# Substitutions in a nanobody designed against a bacterial secreted protein

Target, a secreted protein from bacteria: MGSFRRCWLLCGVLSVSLPCAGVAQAAPAFVDARDYAGPGGGHERFLAAERQLVRGFDEVCGDTFCEGEYINLWAMRLRCSVDQATGVVVQCVWTFAGSNTRVKSSGLITVNRGRYACVLPLATGTRLETLLQVWETGEGFDALHAPLPGTTANTYDALVDCL

Starting nanobody, numbered sequentially along the chain: QWQLVESGGGLVQAGGSLRLSCTASGFTVSDVYMGWYRQTAGNEREWVAFILPSGGALYADSVEGRFTISRDNAKNTVYLQMNSLKPEDTAVYYCAAEDFSRRTGKRTTYWGQGTPVTVSS

Folding the sequences together gives this model.
Amino acid sequence: MGSFRRCWLLCGVLSVSLPCAGVAQAAPAFVDARDYAGPGGGHERFLAAERQLVRGFDEVCGDTFCEGEYINLWAMRLRCSVDQATGVVVQCVWTFAGSNTRVKSSGLITVNRGRYACVLPLATGTRLETLLQVWETGEGFDALHAPLPGTTANTYDALVDCL
Amino acid sequence: QWQLVESGGGLVQAGGSLRLSCTASGFTVSDVYMGWYRQTAGNEREWVAFILPSGGALYADSVEGRFTISRDNAKNTVYLQMNSLKPEDTAVYYCAAEDFSRRTGKRTTYWGQGTPVTVSS
């Protein structure tokens, strides 16, 4: 939308409506892991790994994170940013939401909401392929608890520190 | 008491092979998360290879295709077969066991004493 005005201003020394030549698009430096097309990536591969982590969370949450005030805590989205040139993950954040509702003696409904953004403890230089291999190995519990590359931590530790 | 004893380190020429062993006592290696880490001077320990109770194996990028982790349940021992060794593989190698134990309610990592590996060019 704004590109035609900018192209016109850059091209328009003569006040003539010139078609701008196609601007070469630089590839974005960082992309969503779901959209990383390089070695060891792939949309369906990332979604499968995320499903294993969600299964792992669901297996443990009843005895851990899902007790108390937020009994309906849900895993919402795992998002990882990937350097497109190298396949290195810069950051992963796993979001959670929950609520608790209660009928008051007045008849009104109280609502408590929890929202969480859990940053995973990744080592600098972690490649997306290596990270996905960790989450693909074994059942959901093992995805959550397997050690993260180059660290002594796992994905479960991030939830303990965050939720 | 959980104990891990590493062996098999030493001096080897580049391109050579070594097999590290980690014998466990006080627990069964197939019930816990077992792995190998390595450490060079001035750096933190880095993950090398890991074997899960299910038998799934994971490798750091720097060693994939060259190293193989395995276990022998009869001997309660985990191995790291290191092939095509490079000078960059020079480090102290540590065996680790992770007790994600209901007994403690927490994750506890047990470390061996380490076994030095030197790869000469």

All structures and binding changes were computed by a predictive model, and none was measured.

## L52H and R107V

The first variant combined L52H in CDR2 with R107V in CDR3. Binder L52 had rested against target T137, while binder R107 had formed a salt bridge with target D157 and a hydrogen bond to the T152 backbone. The pair was expected to weaken the complex.

The model could not place this variant reliably, and the starting design remained the template. Valine cannot form a salt bridge and histidine is more polar than leucine, so either substitution could have contributed.

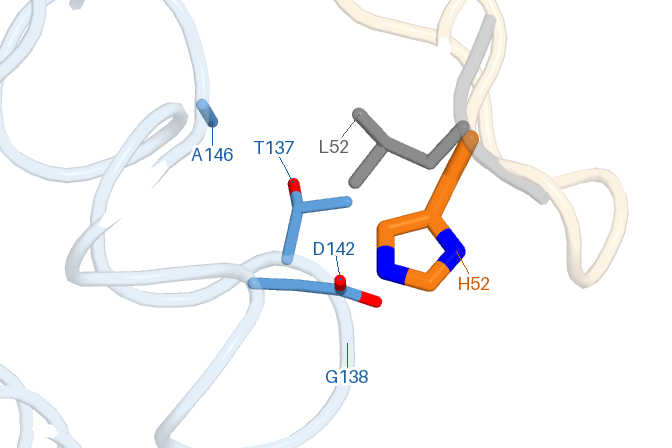
L52H overlaid on the template's pose near target T137, G138, D142 and A146, with the old side chain gray, the new one orange and target residues blue. Dashes in these pictures mark polar contacts in a single prediction; the text follows the consensus of the predictions, so the two can differ.

## P53L

P53L replaced a CDR2 proline that had no consistent contact with the target. It was a large predicted gain for binding and entered the template.

L53 only grazed target D142, but binder Y33, W47 and L52 gained contacts with target F141, P147 and A146, respectively. Removing proline's backbone constraint may have let the loop and its neighbors settle more closely against the target.

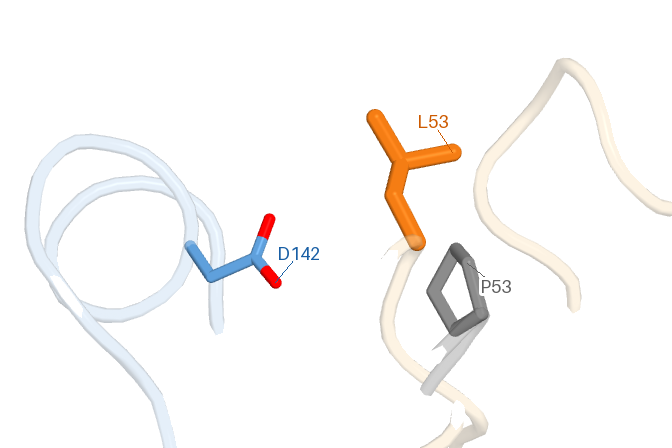
P53L beside target D142.

## F50N and S54N

F50N and S54N both altered CDR2, where F50 had lain against target P147 and S54 had made two hydrogen bonds with target D142. The prediction was that the pair greatly weakened binding, and it was dropped.

No dependable complex emerged. Asparagine lacks the aromatic face that suits a proline ring, and it may not reproduce the short hydrogen-bonding reach of serine. The two effects could not be separated.

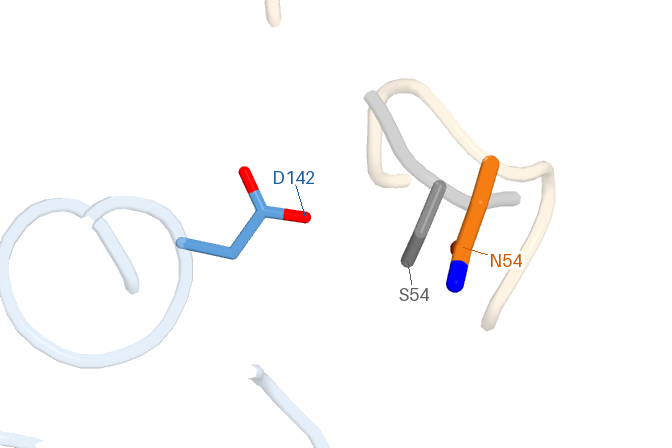
S54N superimposed on the template's pose beside target D142.

## F50N and R102M

Here F50N accompanied R102M in CDR3. Binder F50 had contacted target P147, and binder R102 had held target E59 through a salt bridge and a hydrogen bond to its backbone. With both introduced, the model indicated much looser binding, so the template stood.

The binding geometry was uncertain. Both variants containing F50N fared poorly, which cast suspicion on the missing ring, although losing the charge at position 102 could also have mattered.

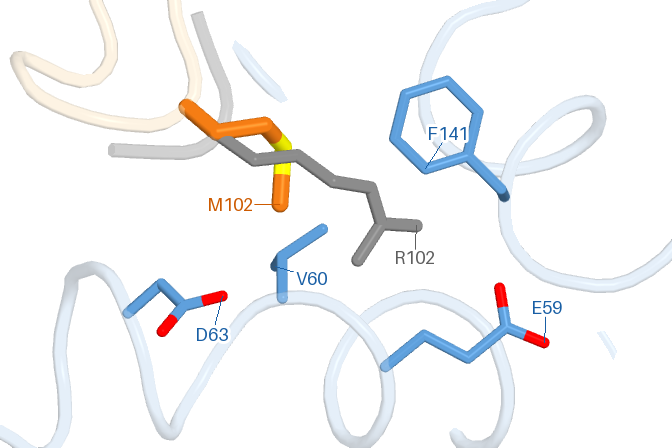
R102M with target E59, V60, D63 and F141.

## L52R and F100I

This variant paired L52R with F100I in CDR3. Binder L52 had touched target T137, D142 and A146, and binder F100 had met target F141, H145 and Y156. The substitutions were expected to lower affinity sharply and were not kept.

New contacts could not be assigned with confidence. A long, charged arginine may have fitted poorly in leucine's place, and branched isoleucine may have met the target's rings differently.

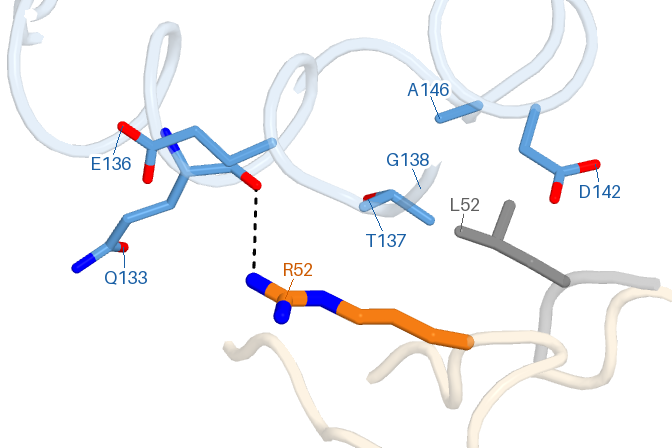
L52R among target Q133, E136, T137, G138, D142 and A146.

## F100M and R107I

F100M and R107I changed two CDR3 residues. F100 had sat against target F141, H145 and Y156, while R107 had touched target H145 and paired with D157. The combination was predicted to strongly disfavor complex formation and was set aside.

The model found no reliable arrangement. As in the first variant, a hydrophobic residue had replaced the partner of target D157, a plausible cost that was not isolated from the second substitution.

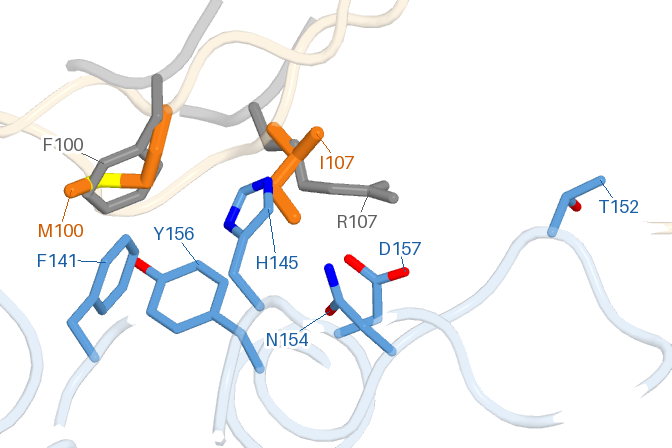
R107I and F100M overlaid on the template's pose near target F141, H145, T152, N154, Y156 and D157.

## A57L

A57L enlarged a CDR2 residue that had only brushed target T137. It was expected to strengthen the complex and joined P53L in the template.

L57 still made only marginal contact with T137. Elsewhere, binder R45 reached target T152 and binder L58 reached target P147, suggesting an indirect benefit from a small shift in how the nanobody sat.

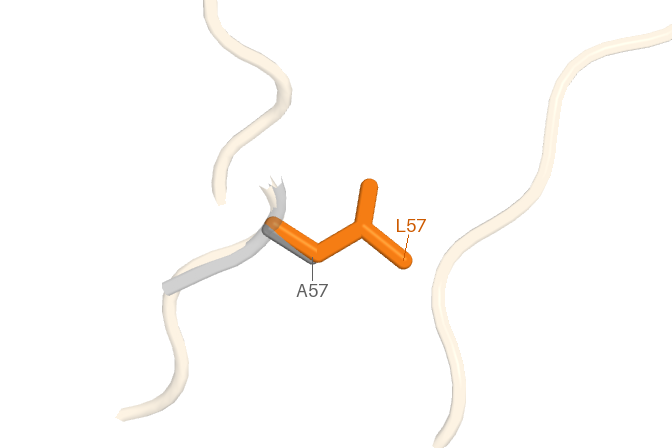
A57L, with no target residue near enough to be drawn.

## L58D

L58D replaced the CDR2 leucine that had covered target V134, T137, A146 and P147. It was a large computed loss for binding, and L58 was retained.

The variant had no well-defined placement. Aspartate would bring a charge to a mostly nonpolar patch between a target helix and loop, where shedding its water would probably be costly.

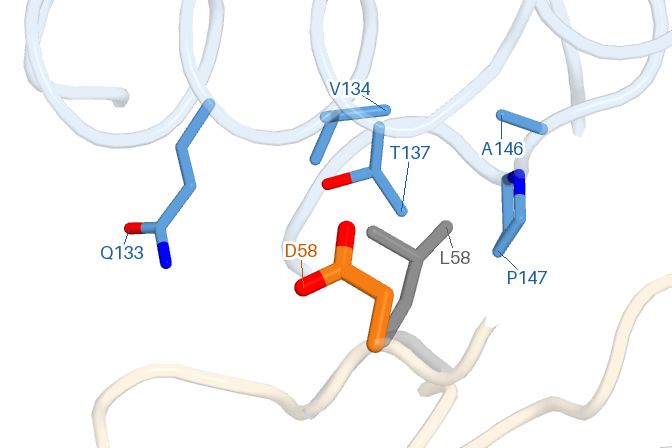
L58D laid onto the template's pose near target Q133, V134, T137, A146 and P147.

## L52N and F100M

L52N was combined with F100M. Binder L52 had contacted target T137, D142 and A146, and binder F100 had contacted target V60, F141, H145 and Y156. The model suggested that the pair weakened binding, leaving the template as it was.

N52 kept only D142, and M100 kept F141 and H145. Binder S54 and G105 lost backbone hydrogen bonds to target D142 and Y156, respectively. These losses apparently outweighed gains that included a salt bridge between binder R103 and target D63.

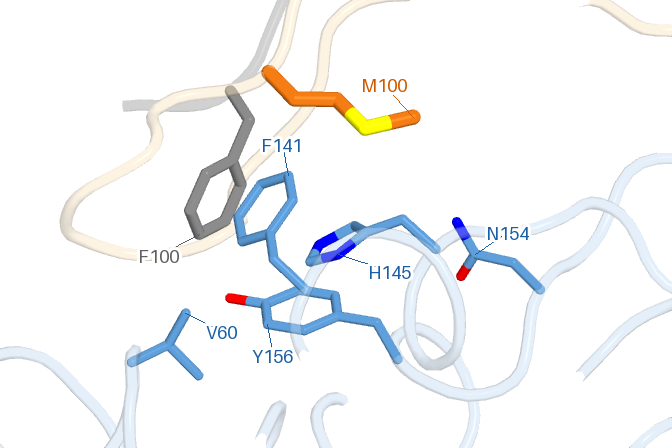
F100M with target V60, F141, H145, N154 and Y156.

## L53Y

L53Y put an aromatic ring where the CDR2 leucine had lightly touched target D142. Its introduction gave looser predicted binding, so leucine stayed.

Y53 lay against target F141 and made a backbone hydrogen bond with D142, but binder R45, E46 and L58 lost contacts with target T152, G150 and A146, respectively. Accommodating the larger ring may have disturbed the fit elsewhere.

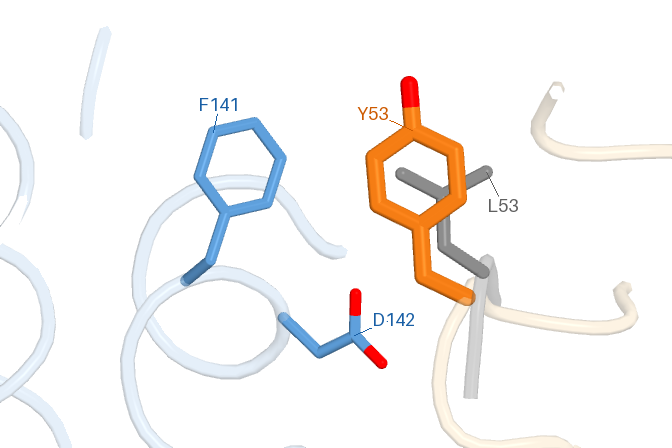
L53Y beside target F141 and D142.

## Y33F

Y33F removed the hydroxyl from a CDR1 tyrosine that had touched target F141, D142 and H145 and hydrogen-bonded to D142. It was expected to leave affinity roughly intact and was not adopted.

F33 remained against D142 and H145 without the hydrogen bond, while other contacts were both gained and lost. The ring therefore seemed to matter more than its hydroxyl.

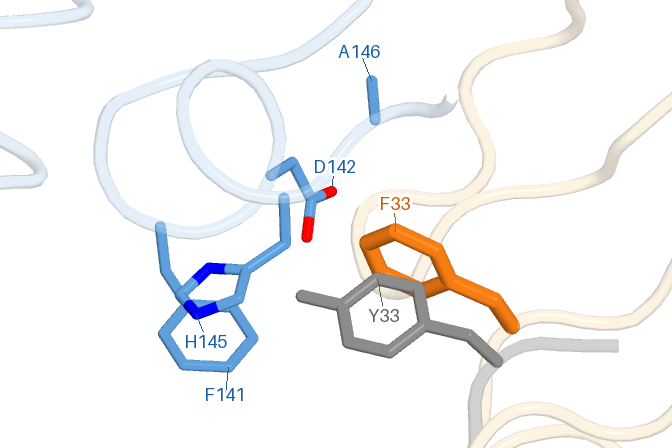
Y33F with target F141, D142, H145 and A146.

## L52N

L52N alone replaced the CDR2 leucine lying against target T137, D142 and A146. In the model it strongly disfavored complex formation, and the template was unchanged.

N52 still touched T137 and D142 and hydrogen-bonded to the T137 backbone, but both it and binder L58 lost target A146. The polar bond was apparently a poor exchange for hydrophobic packing. The loss exceeded that of L52N with F100M, suggesting that methionine had softened the effect and that position 100 did not require phenylalanine.

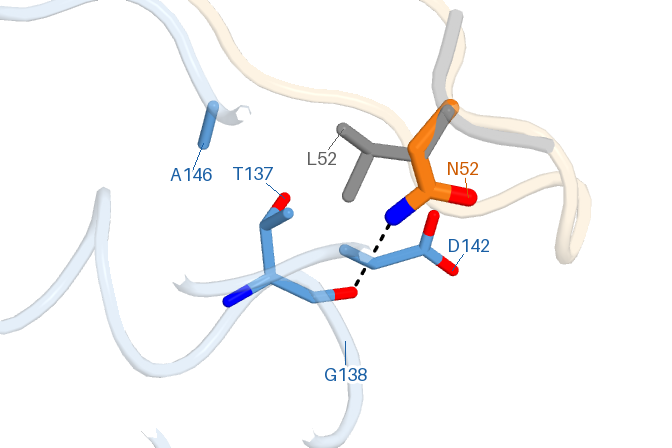
L52N among target T137, G138, D142 and A146.

## R107E

R107E reversed the charge of a CDR3 residue that had leaned on target Y156 and formed a salt bridge with D157. It was expected to weaken the complex greatly and was discarded.

No trustworthy bound structure resulted. Glutamate would forfeit the salt bridge and probably repel D157, consistent with the losses in both earlier variants that removed this arginine.

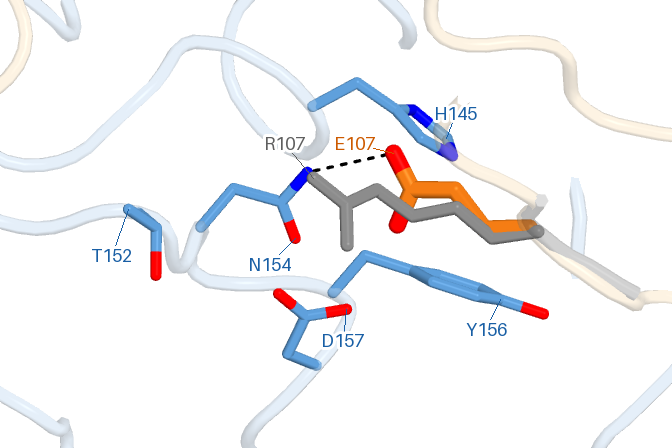
R107E near target H145, T152, N154, Y156 and D157.

## L53D

L53D replaced the CDR2 leucine at the edge of target D142. It was approximately binding-neutral in the prediction, and the template kept L53.

D53 sat close to the like charge of D142, while binder R103 gained a salt bridge with target D63 that may have offset any repulsion. Tolerance of so different a side chain suggested that the benefit of P53L came mainly from removing proline.

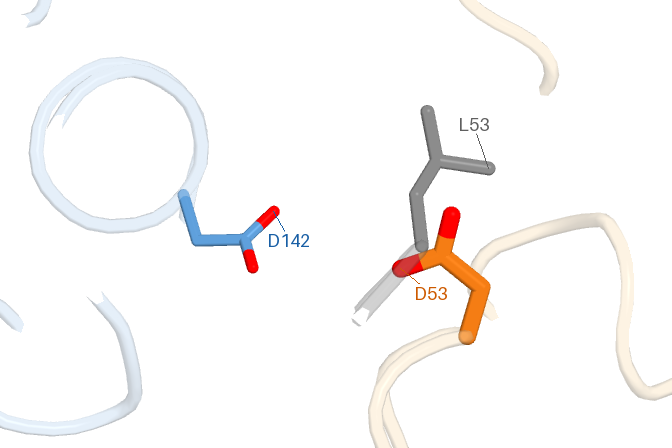
L53D beside target D142.

## E98Y and F100V

E98Y and F100V were made together in CDR3. E98 had hydrogen-bonded to target H145, and F100 had contacted target V60, F141, H145 and Y156. The prediction was that the pair strengthened binding, and both entered the template.

Y98 only skimmed target T152, and V100 retained F141 and H145. Binder R103 gained a salt bridge with target D63, and binder T104 met target T64. CDR3 may have settled into a better fit, but those gains had also appeared in variants that did not improve. The contacts thus did not fully explain the result, and neither substitution could be credited alone.

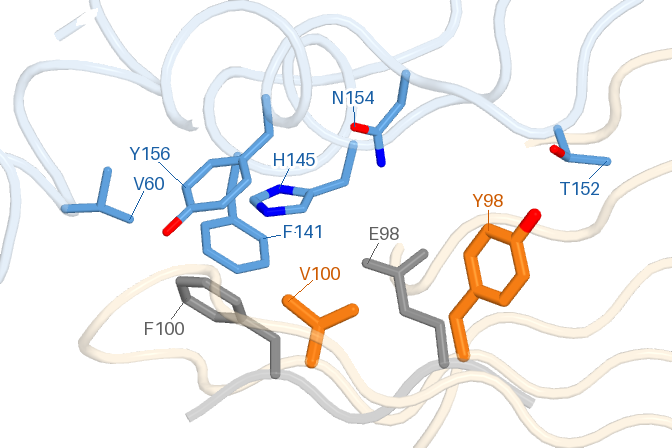
F100V and E98Y with target V60, F141, H145, T152, N154 and Y156.

## F50E

F50E replaced the CDR2 ring resting on target P147. Introducing it led to much looser modelled binding, so F50 was kept.

The model could not settle on a binding geometry. Glutamate probably offered the nonpolar proline a poor surface, in line with both variants that had carried a polar asparagine here.

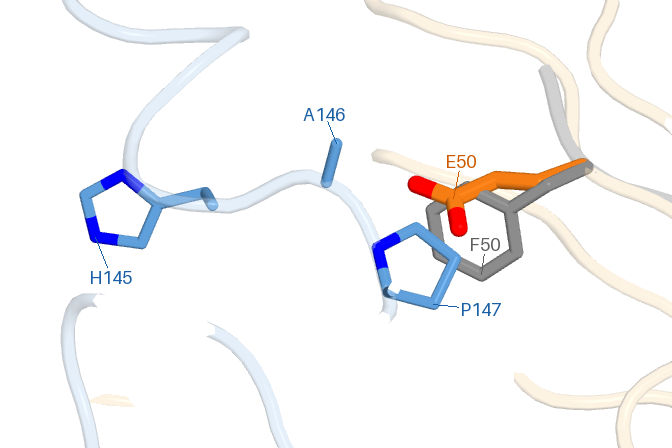
F50E overlaid on the template's pose near target H145, A146 and P147.

## The design with P53L, A57L, E98Y and F100V

The best design carried these four substitutions and was predicted to bind far better than the starting nanobody, with a confidently modelled interface.

Final sequence: QWQLVESGGGLVQAGGSLRLSCTASGFTVSDVYMGWYRQTAGNEREWVAFILLSGGLLYADSVEGRFTISRDNAKNTVYLQMNSLKPEDTAVYYCAAYDVSRRTGKRTTYWGQGTPVTVSS

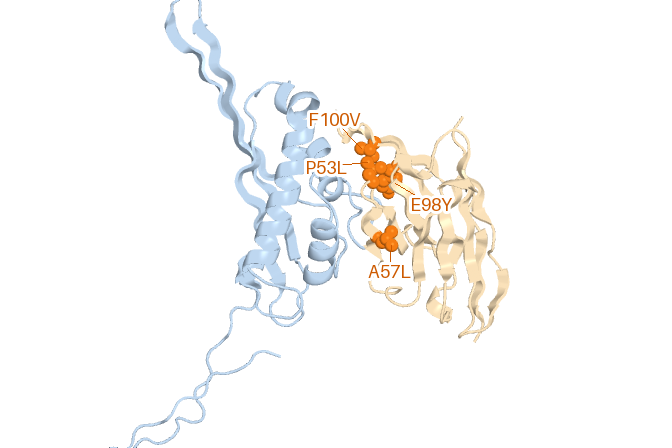
The final complex, with the target pale blue, the binder pale orange and side chains that differ from the start as orange spheres.

The predictions favored a hydrophobic binder surface over target V134, T137 and the loop from A146 to P149. An aromatic ring at binder position 50 and leucines at 52 and 58 supplied it, alongside framework W47, which was never varied. They also favored arginine at binder position 107, opposite target D157.

Against target F141, D142 and H145, binder position 33 accepted tyrosine or phenylalanine, and position 100 accepted the smaller valine when paired with Y98. Leucine was preferred to alanine at binder position 57, while leucine or aspartate served better than proline or tyrosine at 53. The predictions argued most strongly against polar or charged residues at binder positions 50, 52 and 58, and against a negative charge at 107.